The target is a bacterial (S)-ureidoglycine aminohydrolase cupin domain-containing protein.

Target sequence: MKTLNDWVLLNQHAVSPTPLTPPAERIKAGNPEQTLWNHYSDPSQQFHVGFWACEPGRWAIHYTEHEYCQLLEGDVVIHDSLGGQLALKPGDQFVIPAGFVGQWETLTPCRKVYVIFEPATT

Starting minibinder: DTSHYPKKDQEFMRIAEETLRMLFSRLRAVEESPEGNSPAGQAAIASLKSAIEEVGSALFVVRLLR

Modelled complex:
């Protein structure tokens, strides 16, 4: 049985940050060092909620997960594989669908909240 | 499909996913057995849940390098 003691309050409970860097072969510009604060993963390890931050840079991305985001700080440009571009600013909410291929470009230090769903493998 | 990751990461993710499946299967087996109510069974359940969390966290971090 779950109670309120089992709730995860993202703004009140500290988690240890995890540093990340995209693989060097994917980096197109800058030094996009990242920090992850994963606050919650469900028992099946398919549903994740937390914060992510990134320093200026540009790197290739290929999603296998569905991800809801809200950009909280910073300016970002997303590039798709067909030359499309999308500028994102603080406050913007978006979903990155599984299968997206493109590039993430952080123009100024950014931070976002995320909700990730990883489909089960068969 | 993980074919876009480096081969070393593909291998790790495959093994980690298999490990998670095995850990879940074992957890369910202990939880559904009469021994699951014993002190030893409860300790095993706690340990299996902790292992799932650690392997799941490592897998999640590698997937984020996508």
């Amino acid at each position: 049985m779950k109670t309120l003691n089992d709730w995860v309050l993202l703004n009140q409970h500290a988690v240890s940050p995890t540093p990340l860097t995209p693989p060097a072969e994917r980096i197109k510009a800058g030094n996009p060092e990242q920090t992850l604060w994963n606050h919650y993963s469900d028992p099946s390890q398919q549903f994740h909620v937390g914060f992510w931050a990134c320093e200026p840079g540009r790197w290739a991305i290929h999603y296998t997960e569905h991800e809801y985001c809200q950009l909280l700080e910073g300016d970002v440009v997303i590039h798709d594989s067909l030359g499309g571009q999308l500028a994102l600013k603080p406050g913007d909410q978006f979903v990155i669908p599984a299968g997206f291929v493109g590039q993430w470009e952080t123009l100024t230090p950014c931070r976002k909240v995320y909700v990730i769903f990883e489909p089960a493998t068969t | 499909d993980t074919s876009h990751y480096p081969k070393k990461d593909q291998e790790f993710m495959r093994i980690a996913e298999e490990t998670l499946r095995m850990l879940f299967s074992r957890l369910r087996a202990v939880e559904e057995s009469p021994e699951g109510n014993s002190p030893a069974g409860q300790a095993a359940i706690a340990s299996l849940k902790s292992a799932i969390e650690e392997v799941g966290s490592a897998l999640f971090v590698v997937r984020l390098l996508r």

All structures and binding outcomes described here are computed predictions, not measurements.

## Mutant 1: F60E/R66K

Introduced into the binder, F60E/R66K gives a predicted affinity that is severely compromised. In the starting design, F60 rests against target L36, N38, H48, Y114 and I116, while R66 forms salt bridges with target E65 and E67. The mutant cannot be placed reliably. A charge in F60's largely hydrophobic site is a plausible cause, but this pair cannot separate the two mutations.

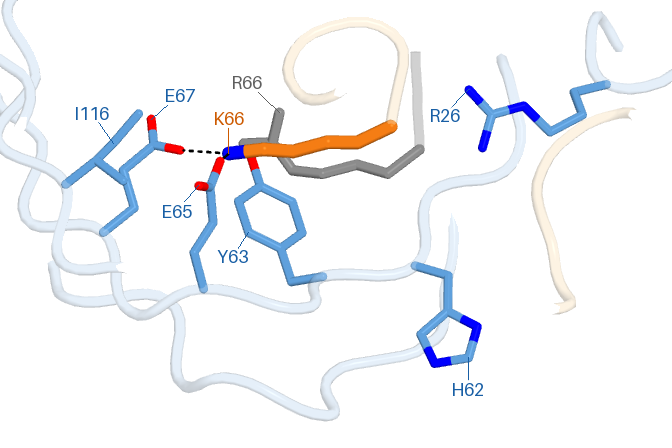
R66K near target R26, H62, Y63, E65 and E67, with the old side chain gray, the new one orange and target residues blue. In every panel, a dashed line is a polar contact in that particular model; the description keeps to bonds found in a majority of the models.

## Mutant 2: F24K

In the F24K mutant, modelled binding is about as strong as in the current lead, still the starting design. In the binder's first helix, ring contacts with target P43 and S44 give way to a lysine that touches S44 and hydrogen-bonds to its backbone. The trade appears even and is not kept.

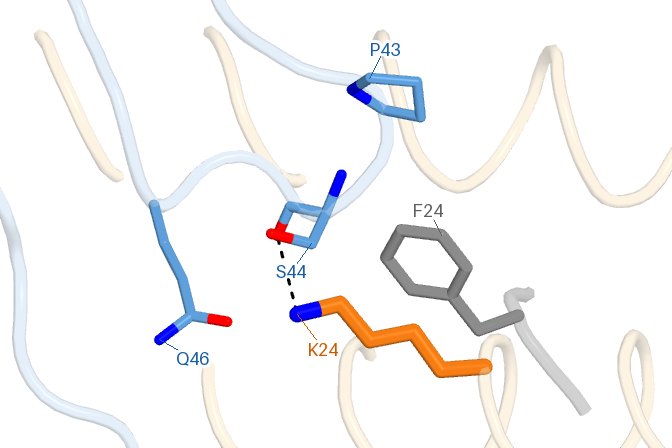
F24K beside target P43, S44 and Q46.

## Mutant 3: L64Y

Once L64Y is made, the predicted interaction is undermined. L64, in the second helix, lies against target L20 and L36. Tyrosine keeps L36 and reaches target W52 and I116 but leaves L20, while the binder's own L20 meets target Q45. Despite these additions, the smaller, nonpolar leucine seems to fit better.

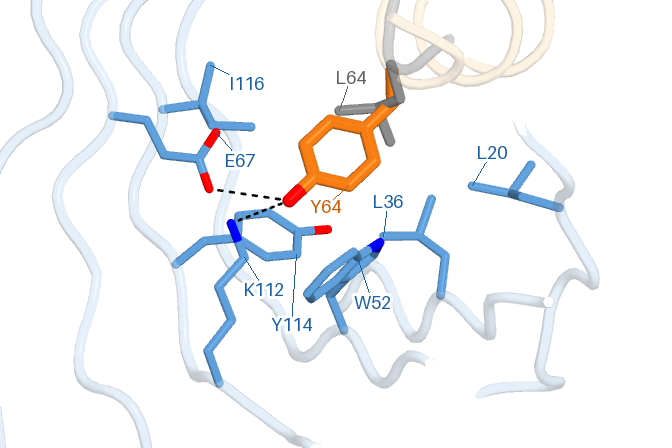
L64Y among target L20, L36, W52 and I116.

## Mutant 4: L65F

Introducing L65F leaves the computed affinity essentially unchanged. At the end of the second helix, phenylalanine retains leucine's contact with target L20 and its backbone hydrogen bond to target R26. It also reaches target T21 and P23, without evident benefit, so leucine stays.

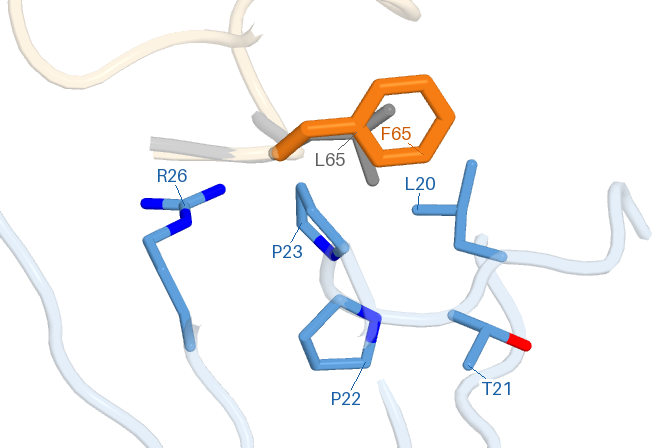
L65F near target L20, T21, P23 and R26.

## Mutant 5: H4F

What H4F does, basically, is leave predicted binding as it was. This loop position loses its hydrogen bonds to target H62, but the new ring lies against H62 and target R26, and the backbone bond to R26 survives. Packing may compensate for the lost polar contacts. The current lead keeps H4.

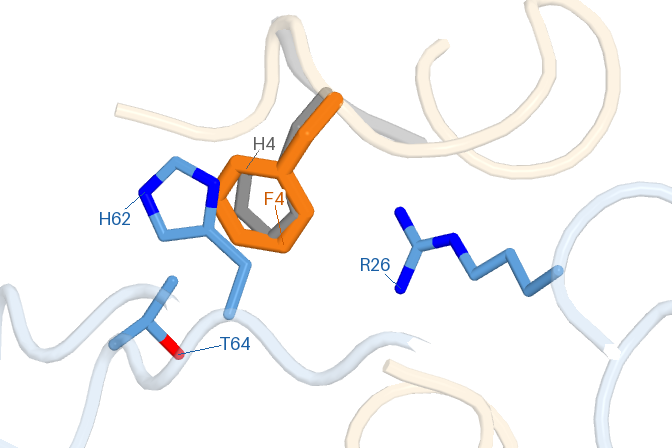
H4F beside target R26, H62 and T64.

## Mutant 6: Y5I

The Y5I mutant's predicted affinity decreases. Y5 only grazes target R26 and T64, and isoleucine makes no lasting contact. However, hydrogen bonds from binder H4 to the target H62 backbone and from binder R66 to target Y63 disappear, suggesting that tyrosine helps position other interface residues.

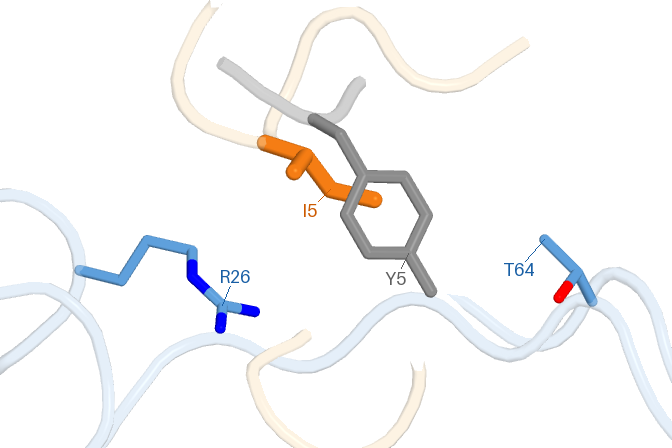
Y5I near target R26 and T64.

## Mutant 7: Y5R/F60Y

Introduced together, Y5R/F60Y gives a greatly compromised predicted affinity. No dependable complex emerges to compare with the old contacts. The added hydroxyl may suit F60's site poorly, arginine may unsettle the loop around binder position 5, or both.

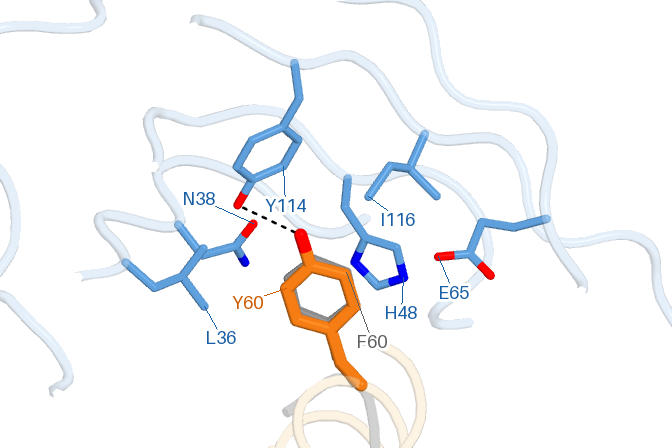
F60Y among target L36, N38, H48, Y114 and I116.

## Mutant 8: F60I

In the F60I mutant, binding is predicted to be far weaker than in the current lead. This mutation alone leaves the binder without a trustworthy placement. Hydrophobicity is apparently insufficient: a shorter, branched side chain probably cannot span the surface that the flat ring covers.

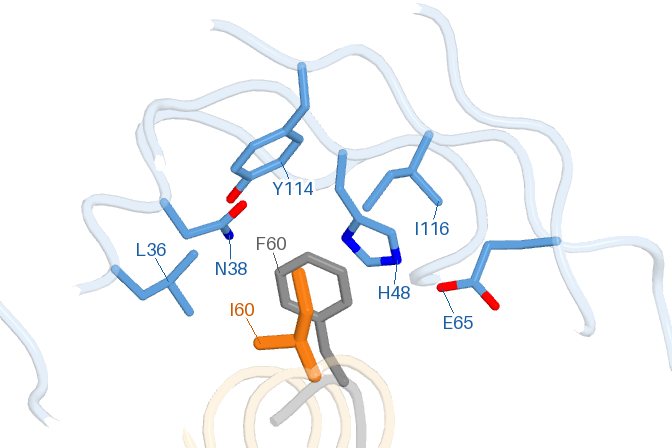
F60I among target L36, N38, H48, Y114 and I116.

## Mutant 9: V61I

Once V61I is made, the modelled interaction is preserved. Valine, in the second helix, skims target T18, L20 and L36. Isoleucine settles against that L20, while binder F24 loses contact with target S44. The changes may offset each other, and valine stays.

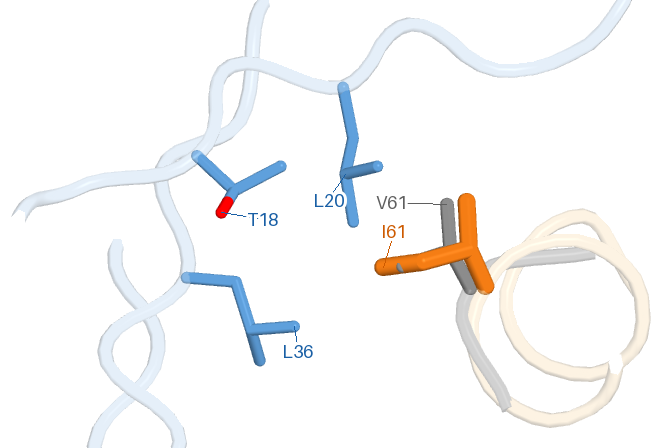
V61I near target T18, L20 and L36.

## Mutant 10: R66V

Introducing R66V decreases the expected affinity. At the binder's C-terminus, valine touches target P23 and R26 and keeps the backbone bond to R26, but gives up the bonds to target H62, Y63, E65 and E67. Binder H4 also loses its hydrogen bonds to H62. New contacts from binder Y5 to the H62 backbone and from binder L65 to target T21 apparently do not compensate.

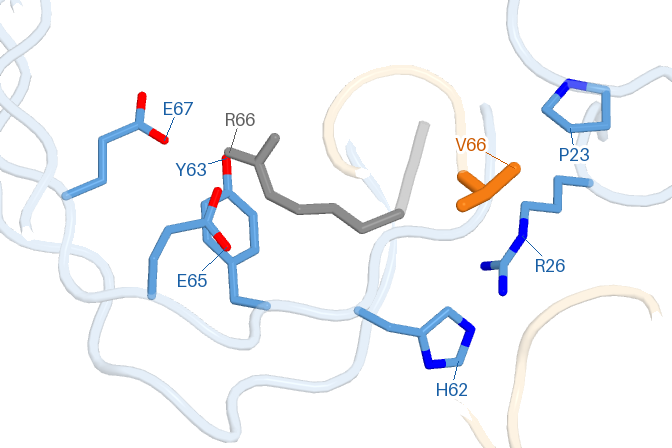
R66V near target P23, R26, H62, Y63, E65 and E67.

## Mutant 11: S57F

What S57F does is boost predicted binding. Serine, in the second helix, scarcely reaches target Q45, whereas phenylalanine lies against target N38. The ring plausibly extends the patch already covered by binder F60, one helical turn away. This mutant becomes the current lead.

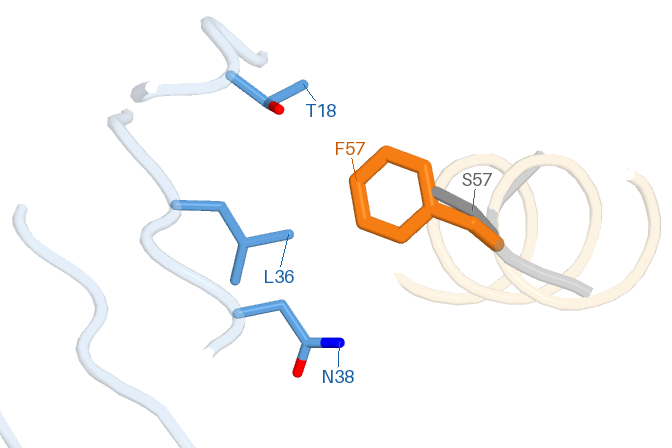
S57F beside target T18, L36 and N38.

## Mutant 12: R66Y

The R66Y mutant's computed affinity is maintained. Tyrosine exchanges arginine's contacts with target Y63 and E67 for packing against target P23 and R26, and removes a positive charge near target K112. Unlike valine, it keeps the backbone bond to target H62, which may explain the tolerance, although binder L65 loses its bond to R26. The current lead retains arginine.

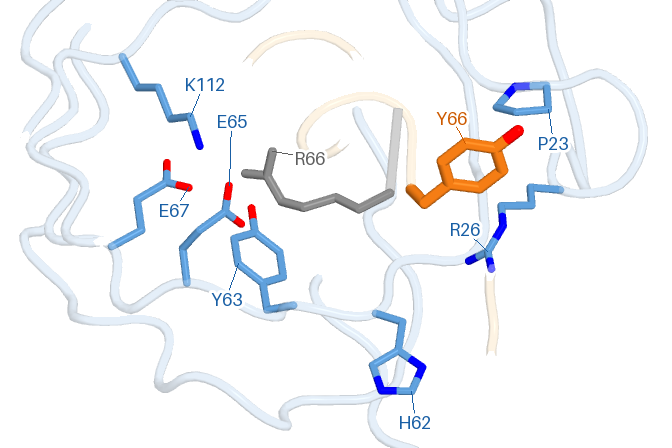
R66Y near target P23, R26, H62, Y63, E67 and K112.

## Mutant 13: L65R

Introduced into the binder, L65R gives an improved predicted affinity. Arginine leaves target L20, hydrogen-bonds to the backbone of target T21 and lies along target P23, which binder P6 now touches too. These gains seem to outweigh losing binder R63's salt bridge with target E118 and binder R66's backbone bond with target H62. L65R is carried forward.

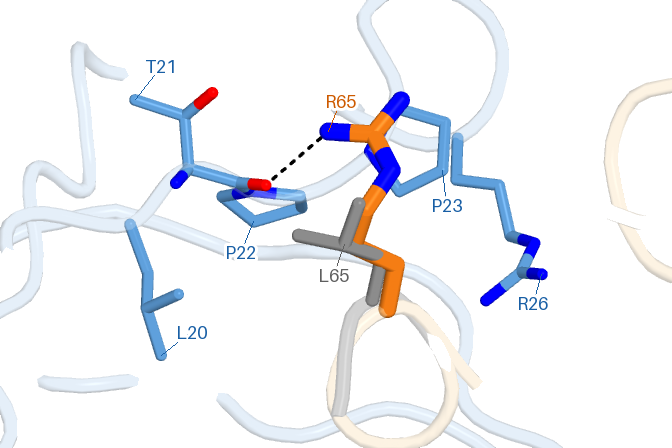
L65R beside target L20, T21, P23 and R26.

## Mutant 14: K8A/S47E

In the K8A/S47E mutant, modelled binding is stronger than in the current lead. Neither position, one in each helix, holds a stable target contact before or after, although binder V61 now meets target T18. The contacts do not clearly explain the gain, and neither mutation can be credited alone. Both are kept.

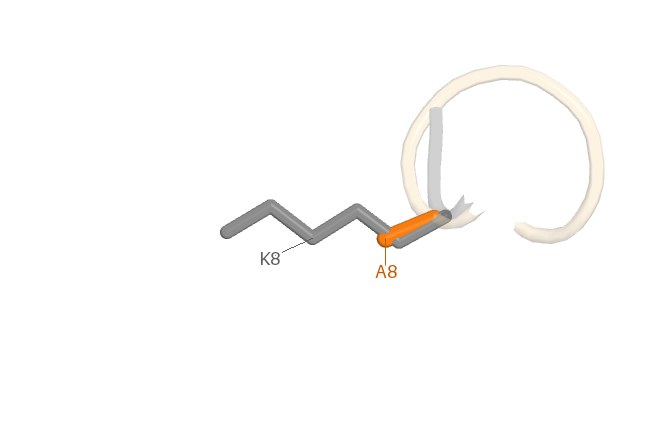
K8A, with no target residue close enough to draw.

## Mutant 15: F60S

Once F60S is made, the predicted interaction is badly undermined. No convincing binding arrangement remains. Small, polar serine presumably leaves vacant the space that phenylalanine fills against target L36, Y114 and I116.

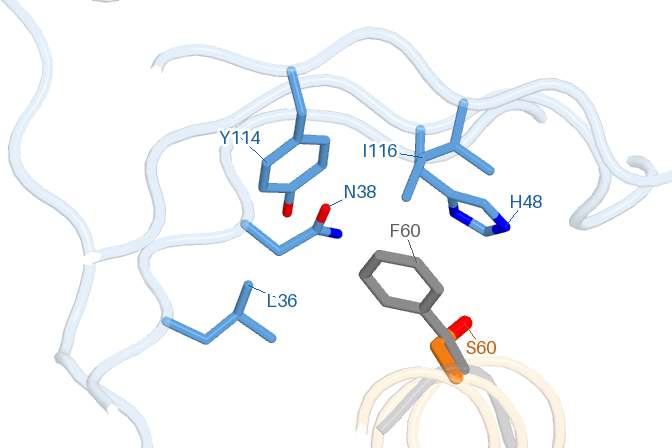
F60S among target L36, N38, H48, Y114 and I116.

## Mutant 16: P6N/R66K

Introducing P6N/R66K sharply decreases the computed affinity. Asparagine loses proline's contact with target P23 and only brushes target E25. Lysine shifts the salt bridge from target E67 to E65 and loses the hydrogen bond to target Y63, though it regains the backbone bond to target H62. Binder V61 also leaves target T18. A looser loop or altered terminal contacts could be responsible.

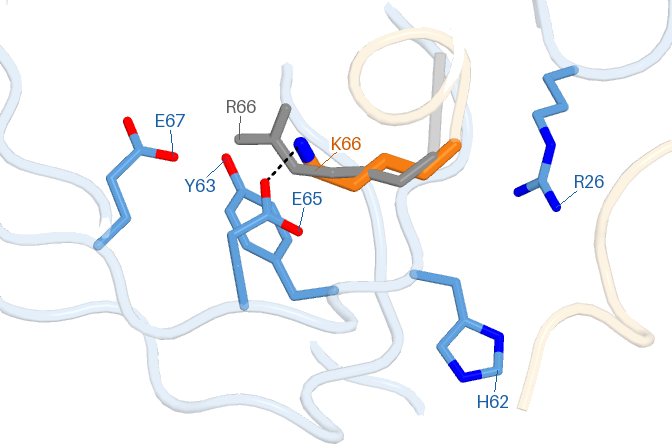
R66K near target R26, H62, Y63, E65 and E67.

## Mutant 17: R65L

What R65L does is greatly reduce predicted binding. Restoring leucine recovers contact with target L20 but forfeits target T21 and P23, and binder V61 slips off target T18. The reversal supports the inference that arginine's reach and hydrogen bonding suit this target loop.

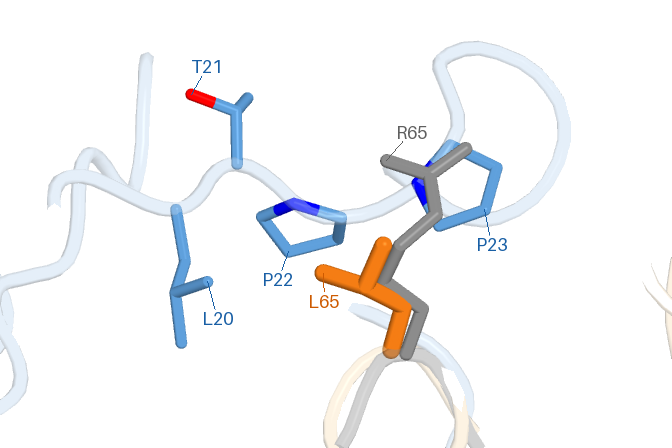
R65L beside target L20, T21, P22 and P23.

## Mutant 18: I45M

The I45M mutant's expected affinity is maintained. Neither side chain at this second-helix position engages the target consistently, so a neutral result is understandable. The mutation is not kept.

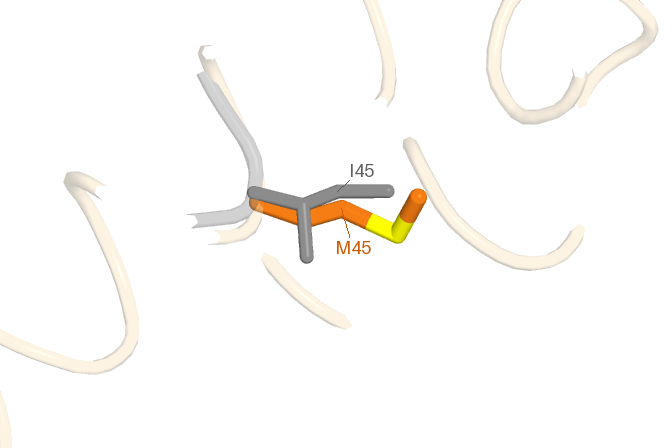
I45M, with no target residue near enough to show.

## Mutant 19: F60D

Introduced into the binder, F60D gives a severely compromised predicted affinity. The complex can no longer be modelled with confidence. Aspartate removes the ring and probably pays a heavy price for shedding water in a largely nonpolar site.

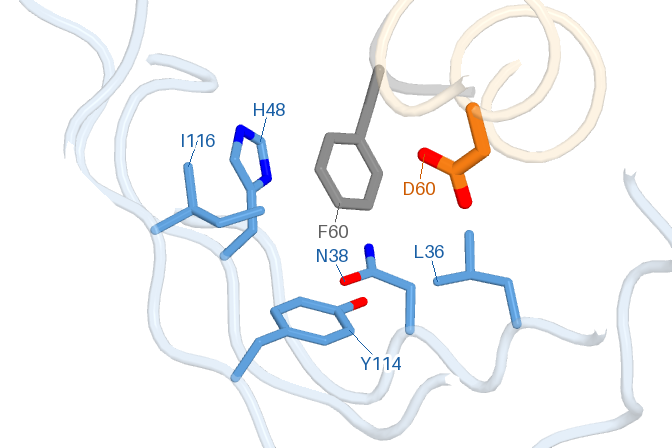
F60D among target L36, N38, H48, Y114 and I116.

## The resulting design

The best design overall is mutant 14, which carries K8A/S47E/S57F/L65R and is predicted to bind far better than the start.

Final sequence: DTSHYPKADQEFMRIAEETLRMLFSRLRAVEESPEGNSPAGQAAIAELKSAIEEVGFALFVVRLRR

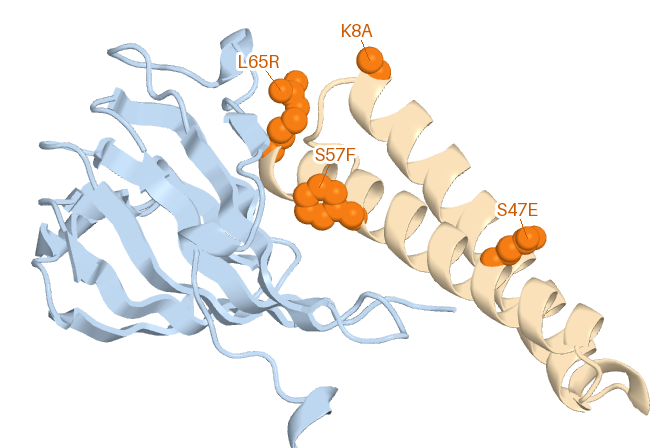
The final complex, with the target pale blue, the binder pale orange and side chains that differ from the start as orange spheres.

## What this target wants

The predictions favor a second helix anchored by phenylalanine at binder position 60, against target L36, N38, H48, Y114 and I116. Around it, they favor another phenylalanine at 57, which in the final model covers target L36 and N38, and leucine over tyrosine at 64. At binder position 65, arginine's hydrogen bond to the target T21 backbone appears more useful than a purely hydrophobic side chain. The K8A/S47E pair also helps, for unclear reasons.

The binder's loops engage target P23, R26 and H62. Here the predictions favor retaining binder Y5 and, less certainly, P6. Binder position 66 accepts arginine or tyrosine, so its salt bridge seems dispensable. The single alternatives tried at binder positions 4, 24, 45 and 61 make little difference.

The predictions argue against R66V, the P6N/R66K pair and a return to leucine at 65. Above all, they argue against replacing binder F60: isoleucine, serine and aspartate each sharply weaken modelled binding, as do the double mutants containing glutamate or tyrosine there.